# Substitutions in a minibinder against a serine/threonine protein kinase

The target was a serine/threonine protein kinase, possibly a single domain of it.

Target sequence: MTKLTKNISRHEVECKCNGSFGVCHAKGIDIEAALIVQDACDHFAEKRGLERSIVLINSASRCAGYNDAPVSEGGAGGSKNSYHKTAMAIDHRIQGVSIKDLYDYYNKKYPNRLGLGYYPPNEEKGTRGFVHLDSRSRRARW

Starting binder: QGFLARLSRRSRRYVLSRVPRQKRLYERARRHFGGDEAQTAEAFDAANASLLERHGVTGEDYRELIRQA

Predicted starting complex, target first:
């Protein structure tokens, strides 16, 4: 199993299209994005007295077909200008760490760059929530 | 110089434009793996798989370009 970092394997960041949209080249991720997420894993493992964190990646690299297709057609339903399409974004959570704490960690550590999106748990939808992180050089928050 | 000359103008421009940032990121990845070159190279190539495949560049050639930069 090819590791990108201690907690992140290559297959966890690959596109989820399963070939449904033709040839897919979304097989990797910007290594800076992976290293930033790994730093968060290390930070929270230390803070919580664990040997390692468990990171759960919802979505990362996306080919254009998968990103742009609506969810009803098996796609991601993403923005046409998504940093997932440039293999720079990782939607994730860390087991045992609230979405707010994860977001605040990144926001404090990187005040002047990254795209960070805050997606809290939604009880009505039964969703666990996640942080969107992309390695852009400028600051973007939502 | 050899593999760069075989790339299209568009691919060569893109590959070269990424080099300074990728050099810094290779060093950061090396530190993450405690200086282990084999693990660093494997992780770096895996992360860059889309770039390598799209532009027809081998991991070895790309890492050497970055090392020399």
């Amino acid at each position: 199993m090819t590791k990108l970092t201690k907690n992140i394997s290559r297959h966890e960041v690959e596109c989820k299209c399963n070939g449904s949209f033709g040839v897919c080249h979304a097989k990797g991720i910007d290594i800076e994005a992976a290293l930033i997420v790994q730093d968060a894993c290390d930070h929270f493992a230390e803070k919580r007295g664990l040997e390692r964190s468990i990171v759960l990646i919802n979505s990362a690299s996306r080919c254009a077909g998968y990103n742009d297709a609506p969810v009803s057609e098996g796609g991601a339903g993403g923005s046409k200008n998504s940093y997932h399409k440039t293999a720079m974004a990782i939607d994730h959570r860390i087991q045992g760490v609230s979405i707010k704490d994860l977001y605040d960690y990144y926001n404090k550590k990187y005040p002047n760059r990254l795209g960070l999106g805050y997606y809290p748990p939604n009880e009505e939808k039964g969703t666990r929530g996640f942080v969107h992180l992309d390695s852009r050089s400028r600051r973007a928050r939502w | 110089q050899g593999f760069l000359a075989r790339l299209s103008r568009r691919s060569r421009r893109y590959v070269l434009s990424r080099v300074p940032r990728q050099k810094r990121l290779y060093e950061r990845a090396r530190r993450h793996f405690g200086g282990d070159e084999a693990q660093t190279a494997e992780a770096f190539d895996a992360a860059n798989a889309s770039l390598l495949e799209r532009h027809g560049v081998t991991g070895e050639d790309y890492r050497e370009l970055i090392r020399q930069a």

All structures and effects on binding are computed predictions, plausible but not measured.

## 1. F44D

Binding with F44D was predicted to worsen sharply. Phe44, in the binder's third helix, had only grazed the target's Ile31, yet with aspartate the complex could not be modelled reliably. The ring may have supported the binder's own hydrophobic packing, a role that a short, charged side chain fills poorly.

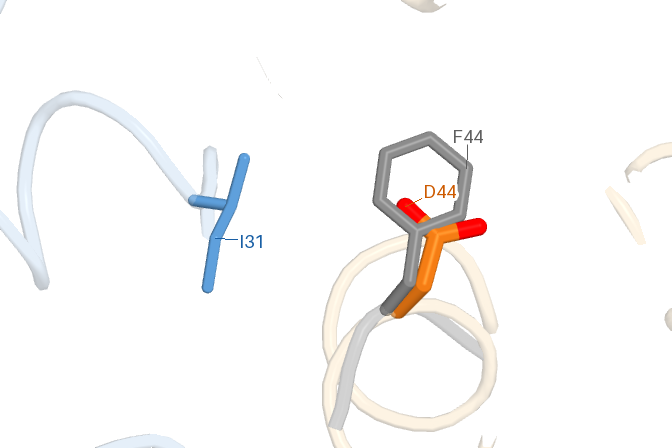
F44D near Ile31, with the old side chain in gray, the new one in orange and the target in blue. In every panel, a dashed line is a polar contact in that particular model; the text counts only contacts that most of the models share.

## 2. R28F

In the modelled complex, R28F was a strongly affinity-reducing substitution. Arg28, in the binder's second helix, had lain against the target's Leu35 and formed a salt bridge with its Asp39. Phenylalanine offers a nonpolar surface but no charge, which may explain why the variant had no dependable placement.

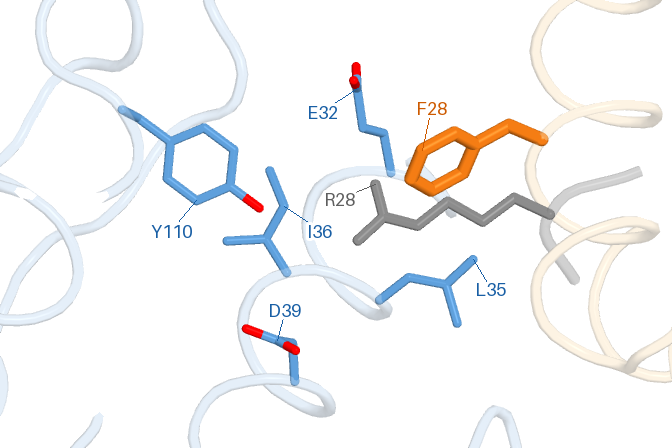
R28F with target residues Glu32, Leu35, Ile36 and Asp39.

## 3. L25V

L25V was a probable impairment to binding. Leu25, in the binder's second helix, had rested against the target's Ile31 and Glu32, and with valine the binding arrangement became uncertain. Valine is shorter and branches next to the backbone, so it may have fallen short of that surface while suiting the helix less well.

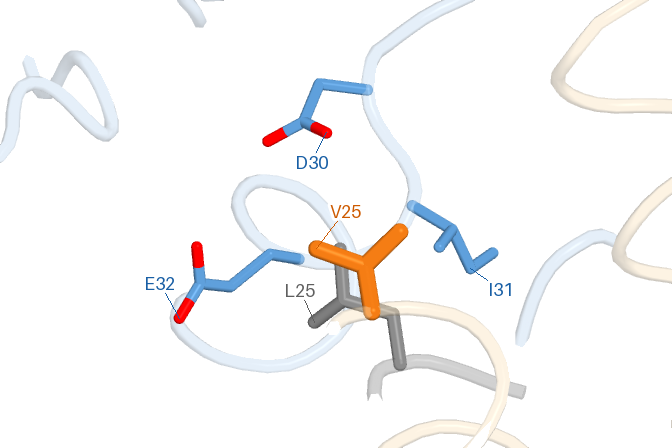
L25V with target residues Asp30, Ile31 and Glu32.

## 4. Q39R

In silico, Q39R left affinity about the same and was not kept. Neither glutamine nor arginine at this position in the binder's third helix touched the target consistently, so the added charge apparently found no partner there.

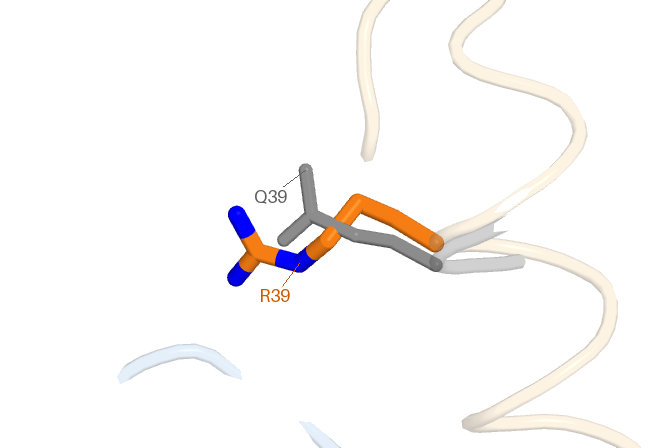
Q39R, with no target residue close enough to be drawn.

## 5. V19I

The predicted verdict on V19I was that it stabilized binding, and this variant became the current lead. Neither side chain at this position in the binder's second helix made lasting contact with the target, so the contacts did not explain the gain. The extra methylene group may have improved packing within the binder.

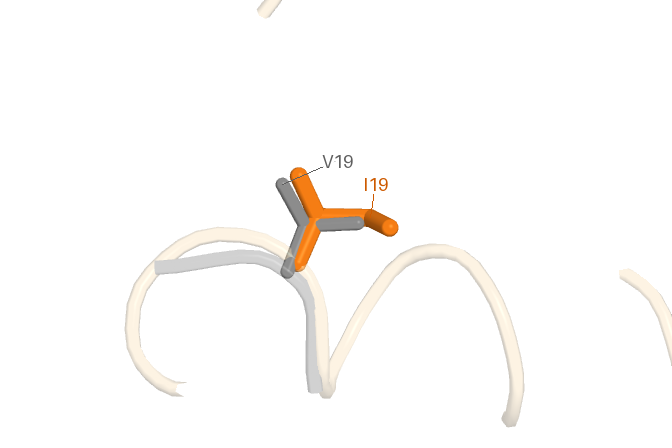
V19I, with no target residue near enough to show.

## 6. L25F

Computed binding with L25F worsened greatly relative to the current lead, which now carried Ile19. The fit of the binder's Leu25 against the target's Ile31 and Glu32 gave way to an unreliable model. Phenylalanine is also hydrophobic, but its broad, rigid ring may have been too bulky for the space.

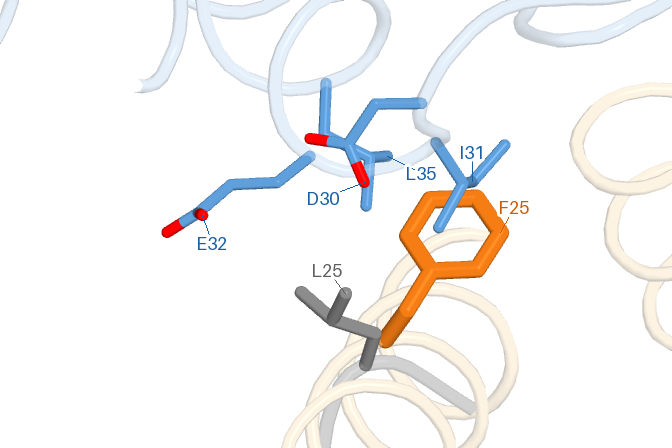
L25F laid onto the earlier design's pose, with target residues Asp30, Ile31, Glu32 and Leu35.

## 7. R21V

For the binder in complex with the target, R21V was predicted to reduce affinity substantially. Arg21, in the binder's second helix, had formed salt bridges with the target's Asp30 and Glu32, despite lying near the target's like-charged Arg113. Valine has neither the charge nor the reach for those bridges, a likely reason that no convincing complex emerged.

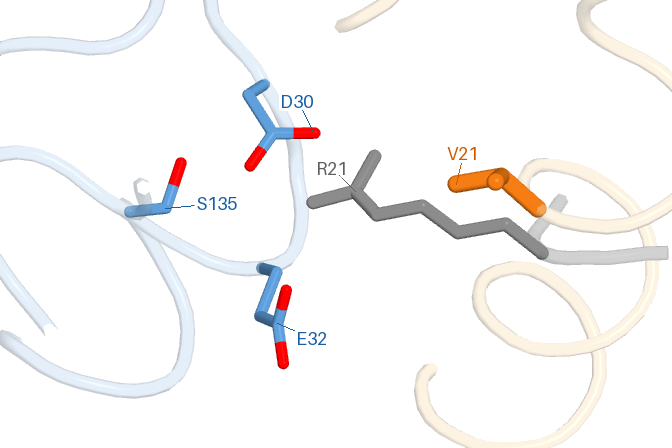
R21V with target residues Asp30, Glu32 and Ser135.

## 8. L25I

L25I was a probable severe impairment to binding. The binder's Leu25 had contacted the target's Ile31 and Glu32, but its isomer could not be placed with confidence. Isoleucine shares leucine's size and hydrophobicity while branching closer to the backbone, which suggested that shape mattered here.

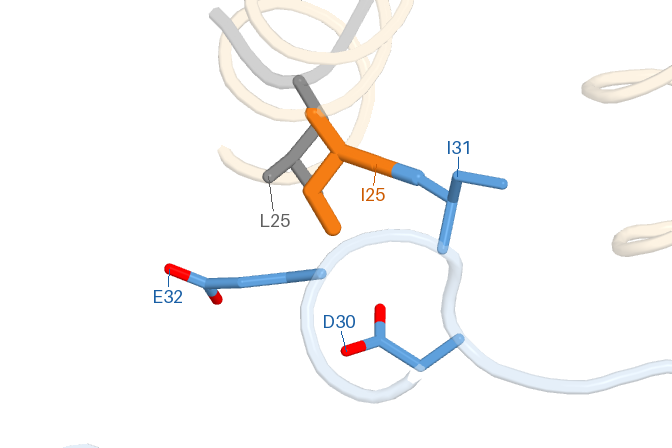
L25I beside the target's Asp30, Ile31 and Glu32.

## 9. E53D

Modelling indicated that E53D would scarcely alter affinity, and the current lead was retained. Glu53, in the binder's third helix, had hydrogen-bonded to the target's His25. Aspartate kept that bond, packed against His25 and Lys27, and formed a salt bridge with Lys27, while the binder's Arg54 also met His25. The added contacts brought no evident benefit, perhaps because exposed polar pairings compete with water.

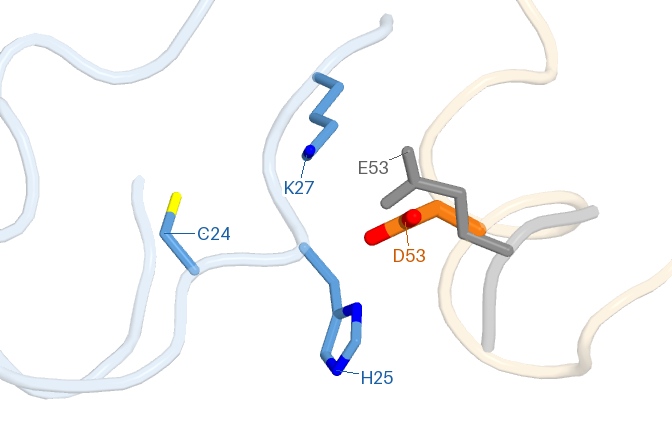
E53D with target residues Cys24, His25 and Lys27.

## 10. L25K

L25K was judged destabilizing for predicted binding. Where the binder's leucine had touched the target's Ile31 and Glu32, lysine lay against Asp30 and Ile31 and formed a salt bridge with Asp30. Meanwhile, the binder's Arg21 lost its bridges to Asp30 and Glu32, and its His32 lost contact with the target's Thr5. The new charge appeared to compete with Arg21 for the same acidic patch.

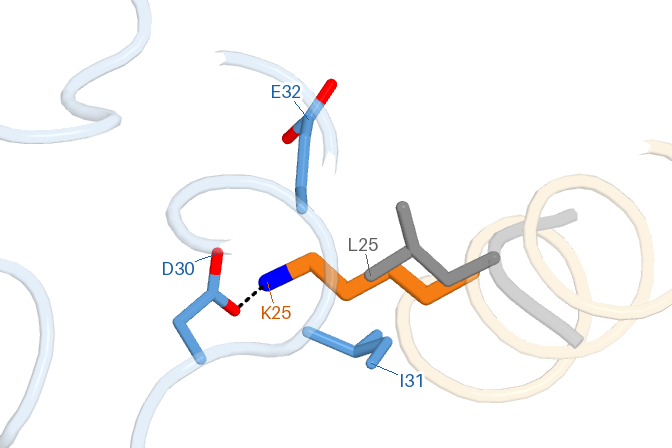
L25K with the target's Asp30, Ile31 and Glu32.

## 11. R21E

Binding with R21E was expected to weaken considerably. The substitution reversed the charge that had paired the binder with the target's Asp30 and Glu32, and the variant found no well-defined position. Repulsion from those carboxylates probably compounded the loss of the salt bridges.

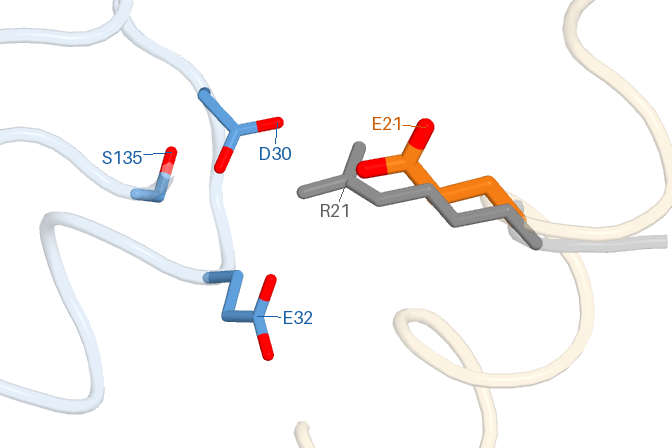
R21E beside the target's Asp30, Glu32 and Ser135.

## 12. L25M

Within the predicted complex, L25M was an affinity-reducing substitution. Methionine preserved leucine's contacts with the target's Ile31 and Glu32, and the binder's Arg54 gained one with the target's His25, so the contacts alone did not account for the decline. A flexible, unbranched chain may have filled the space less snugly.

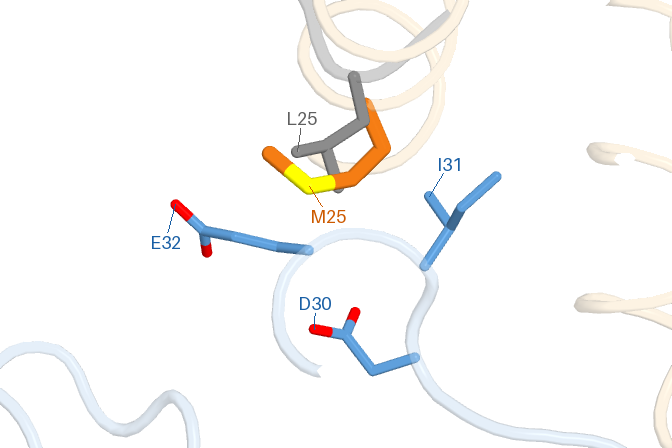
L25M with target residues Asp30, Ile31 and Glu32.

## 13. L25Y

L25Y amounted to a probable major impairment of binding. With tyrosine replacing the binder's leucine against the target's Ile31 and Glu32, the model gave no trustworthy arrangement. As with phenylalanine, the result suggested too little room for an aromatic ring.

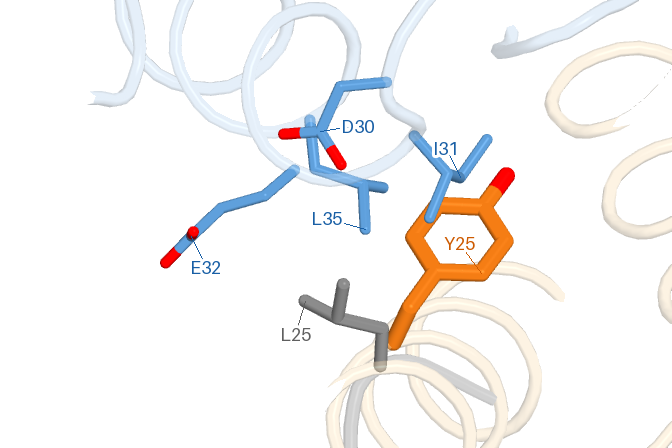
L25Y superimposed on the earlier design's pose, with target residues Asp30, Ile31, Glu32 and Leu35.

## 14. R21K

In silico, R21K lowered affinity markedly. Lysine kept the binder's salt bridge with the target's Glu32 but lost the one with Asp30. Positive charge alone therefore seemed insufficient: arginine's longer side chain ends in a broad guanidinium group that can span two carboxylates more readily than lysine's amine.

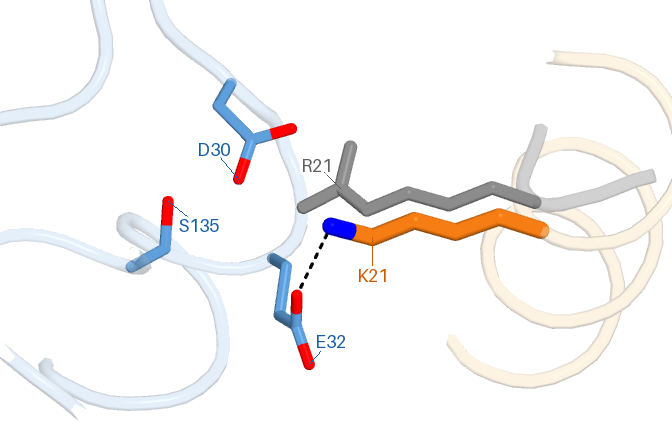
R21K with target residues Asp30, Glu32 and Ser135.

## 15. R21Y

The computed verdict on R21Y was that it strongly destabilized binding. Tyrosine removed the charge that had linked the binder to the target's Asp30 and Glu32, and the docking became uncertain. A neutral hydroxyl on a rigid ring was presumably a poor substitute for arginine's paired salt bridges.

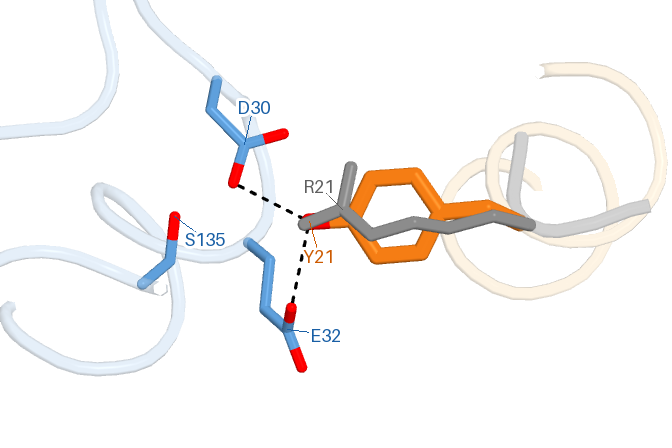
R21Y near the target's Asp30, Glu32 and Ser135.

## 16. H32Q

Binding with H32Q was predicted to improve greatly, and the variant, which retained Ile19, became the current lead. His32, in the binder's second helix, had packed against the target's Thr5, Leu35 and Gln38 and hydrogen-bonded to the backbone of Lys6. Glutamine kept all of these except the Gln38 contact.

Elsewhere, the binder's Phe33 gained contacts with the target's Lys3 and Leu4, and its Arg21 now packed against the target's Glu32, although its Ser50 lost a hydrogen bond to the target's Gly28 backbone. The slimmer, more flexible amide may have preserved the bond to Lys6 while letting the neighboring Phe33 settle onto the target.

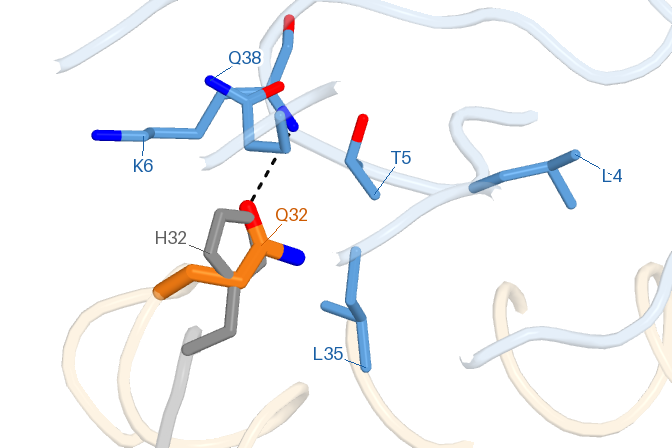
H32Q with target residues Leu4, Thr5, Lys6, Leu35 and Gln38.

## 17. Y14E

For the modelled complex, Y14E was an essentially affinity-neutral substitution and was not carried forward. Neither tyrosine nor glutamate at this position in the binder's second helix engaged the target steadily, which probably explained the tolerance for such different chemistry.

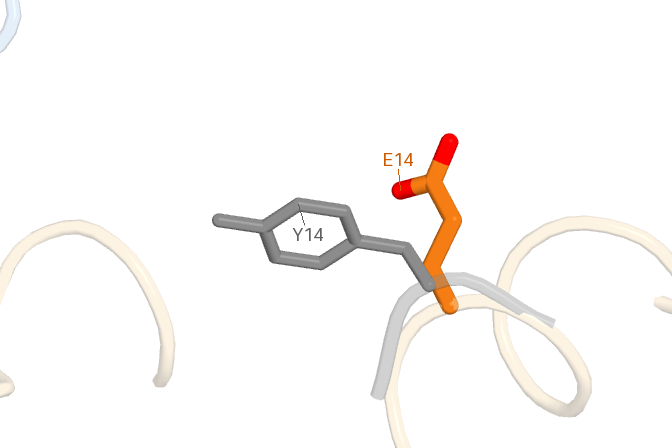
Y14E, with no target residue within drawing range.

## 18. A41R

A41R was a probable large setback for binding. Neither residue at this position in the binder's third helix held a contact with the target. Elsewhere, the binder's Arg18 gained a salt bridge with the target's Asp30, and its Ser50 and Glu53 gained hydrogen bonds to the target's Gly28 backbone and His25, respectively. These gains did not explain the decline, but the long, charged side chain may have disturbed the binder's own packing.

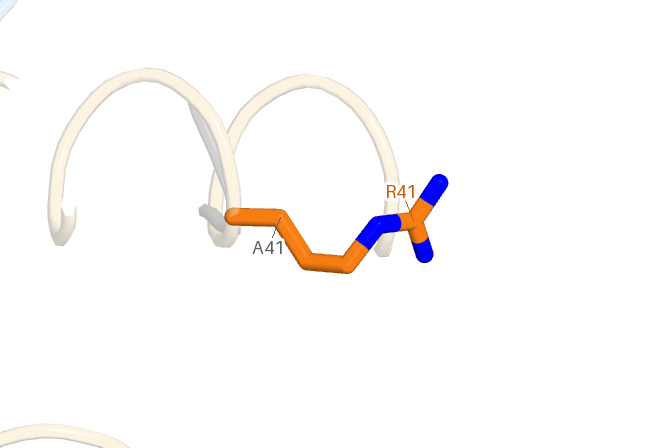
A41R, with no target residue close enough to appear.

## 19. A29L

By computation, A29L lowered affinity steeply, leaving the current lead unchanged. Ala29, in the binder's second helix, had sat against the target's Leu35, and with leucine no reliable complex was obtained. The space seemed to admit a methyl group, whereas a larger side chain probably pushed the surfaces apart.

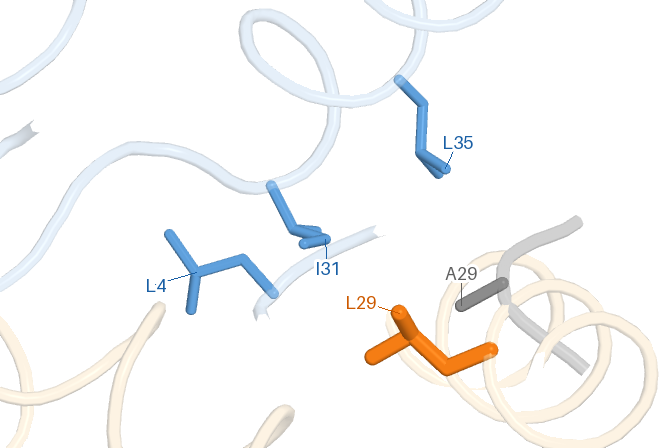
A29L with target residues Leu4, Ile31 and Leu35.

## Final design and what the predictions favor

The best design combined V19I and H32Q. It was predicted to bind far better than the starting binder, and its interface was modelled with confidence.

Final binder: QGFLARLSRRSRRYVLSRIPRQKRLYERARRQFGGDEAQTAEAFDAANASLLERHGVTGEDYRELIRQA

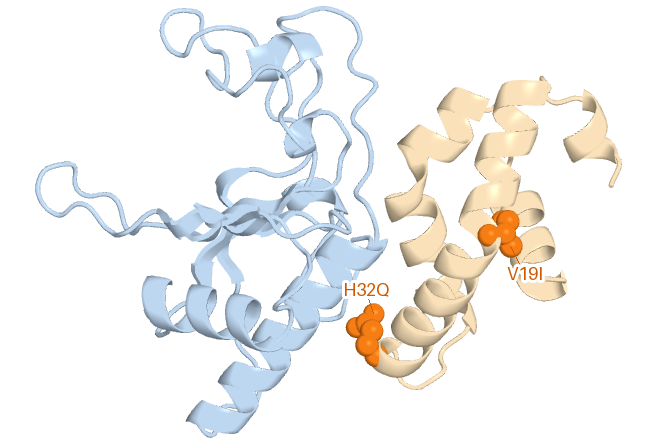
The final complex, with the target in pale blue, the binder in pale orange and the side chains that differ from the start as orange spheres.

The predictions favored a close nonpolar fit over the target's Ile31 and Leu35, flanked by arginines. In the binder's second helix, this meant Arg21 bridging the target's Asp30 and Glu32, and Arg28 bridging its Glu32 and Asp39. Binder position 25 favored leucine over every replacement tried, and position 29 favored the small alanine. At position 32, glutamine was preferred for bonding to the target's Lys6 backbone, with the binder's Phe33 covering the target's Lys3, Leu4 and Thr5. Isoleucine was preferred at position 19, away from direct contact.

In the binder's third helix, Phe44 and Ala47 met the target's Ile31, while Ala47 and Ser50 hydrogen-bonded to the backbone of the target loop spanning His25 to Ile29, although those two positions were not varied. Binder positions 14, 39 and 53 tolerated the substitutions tried.

The predictions argued against replacing Arg21, even with lysine, against an aromatic ring in place of Arg28, and against extra bulk at positions 25 and 29. They also disfavored a competing positive charge at 25, aspartate at 44 and arginine at 41, even where new contacts appeared.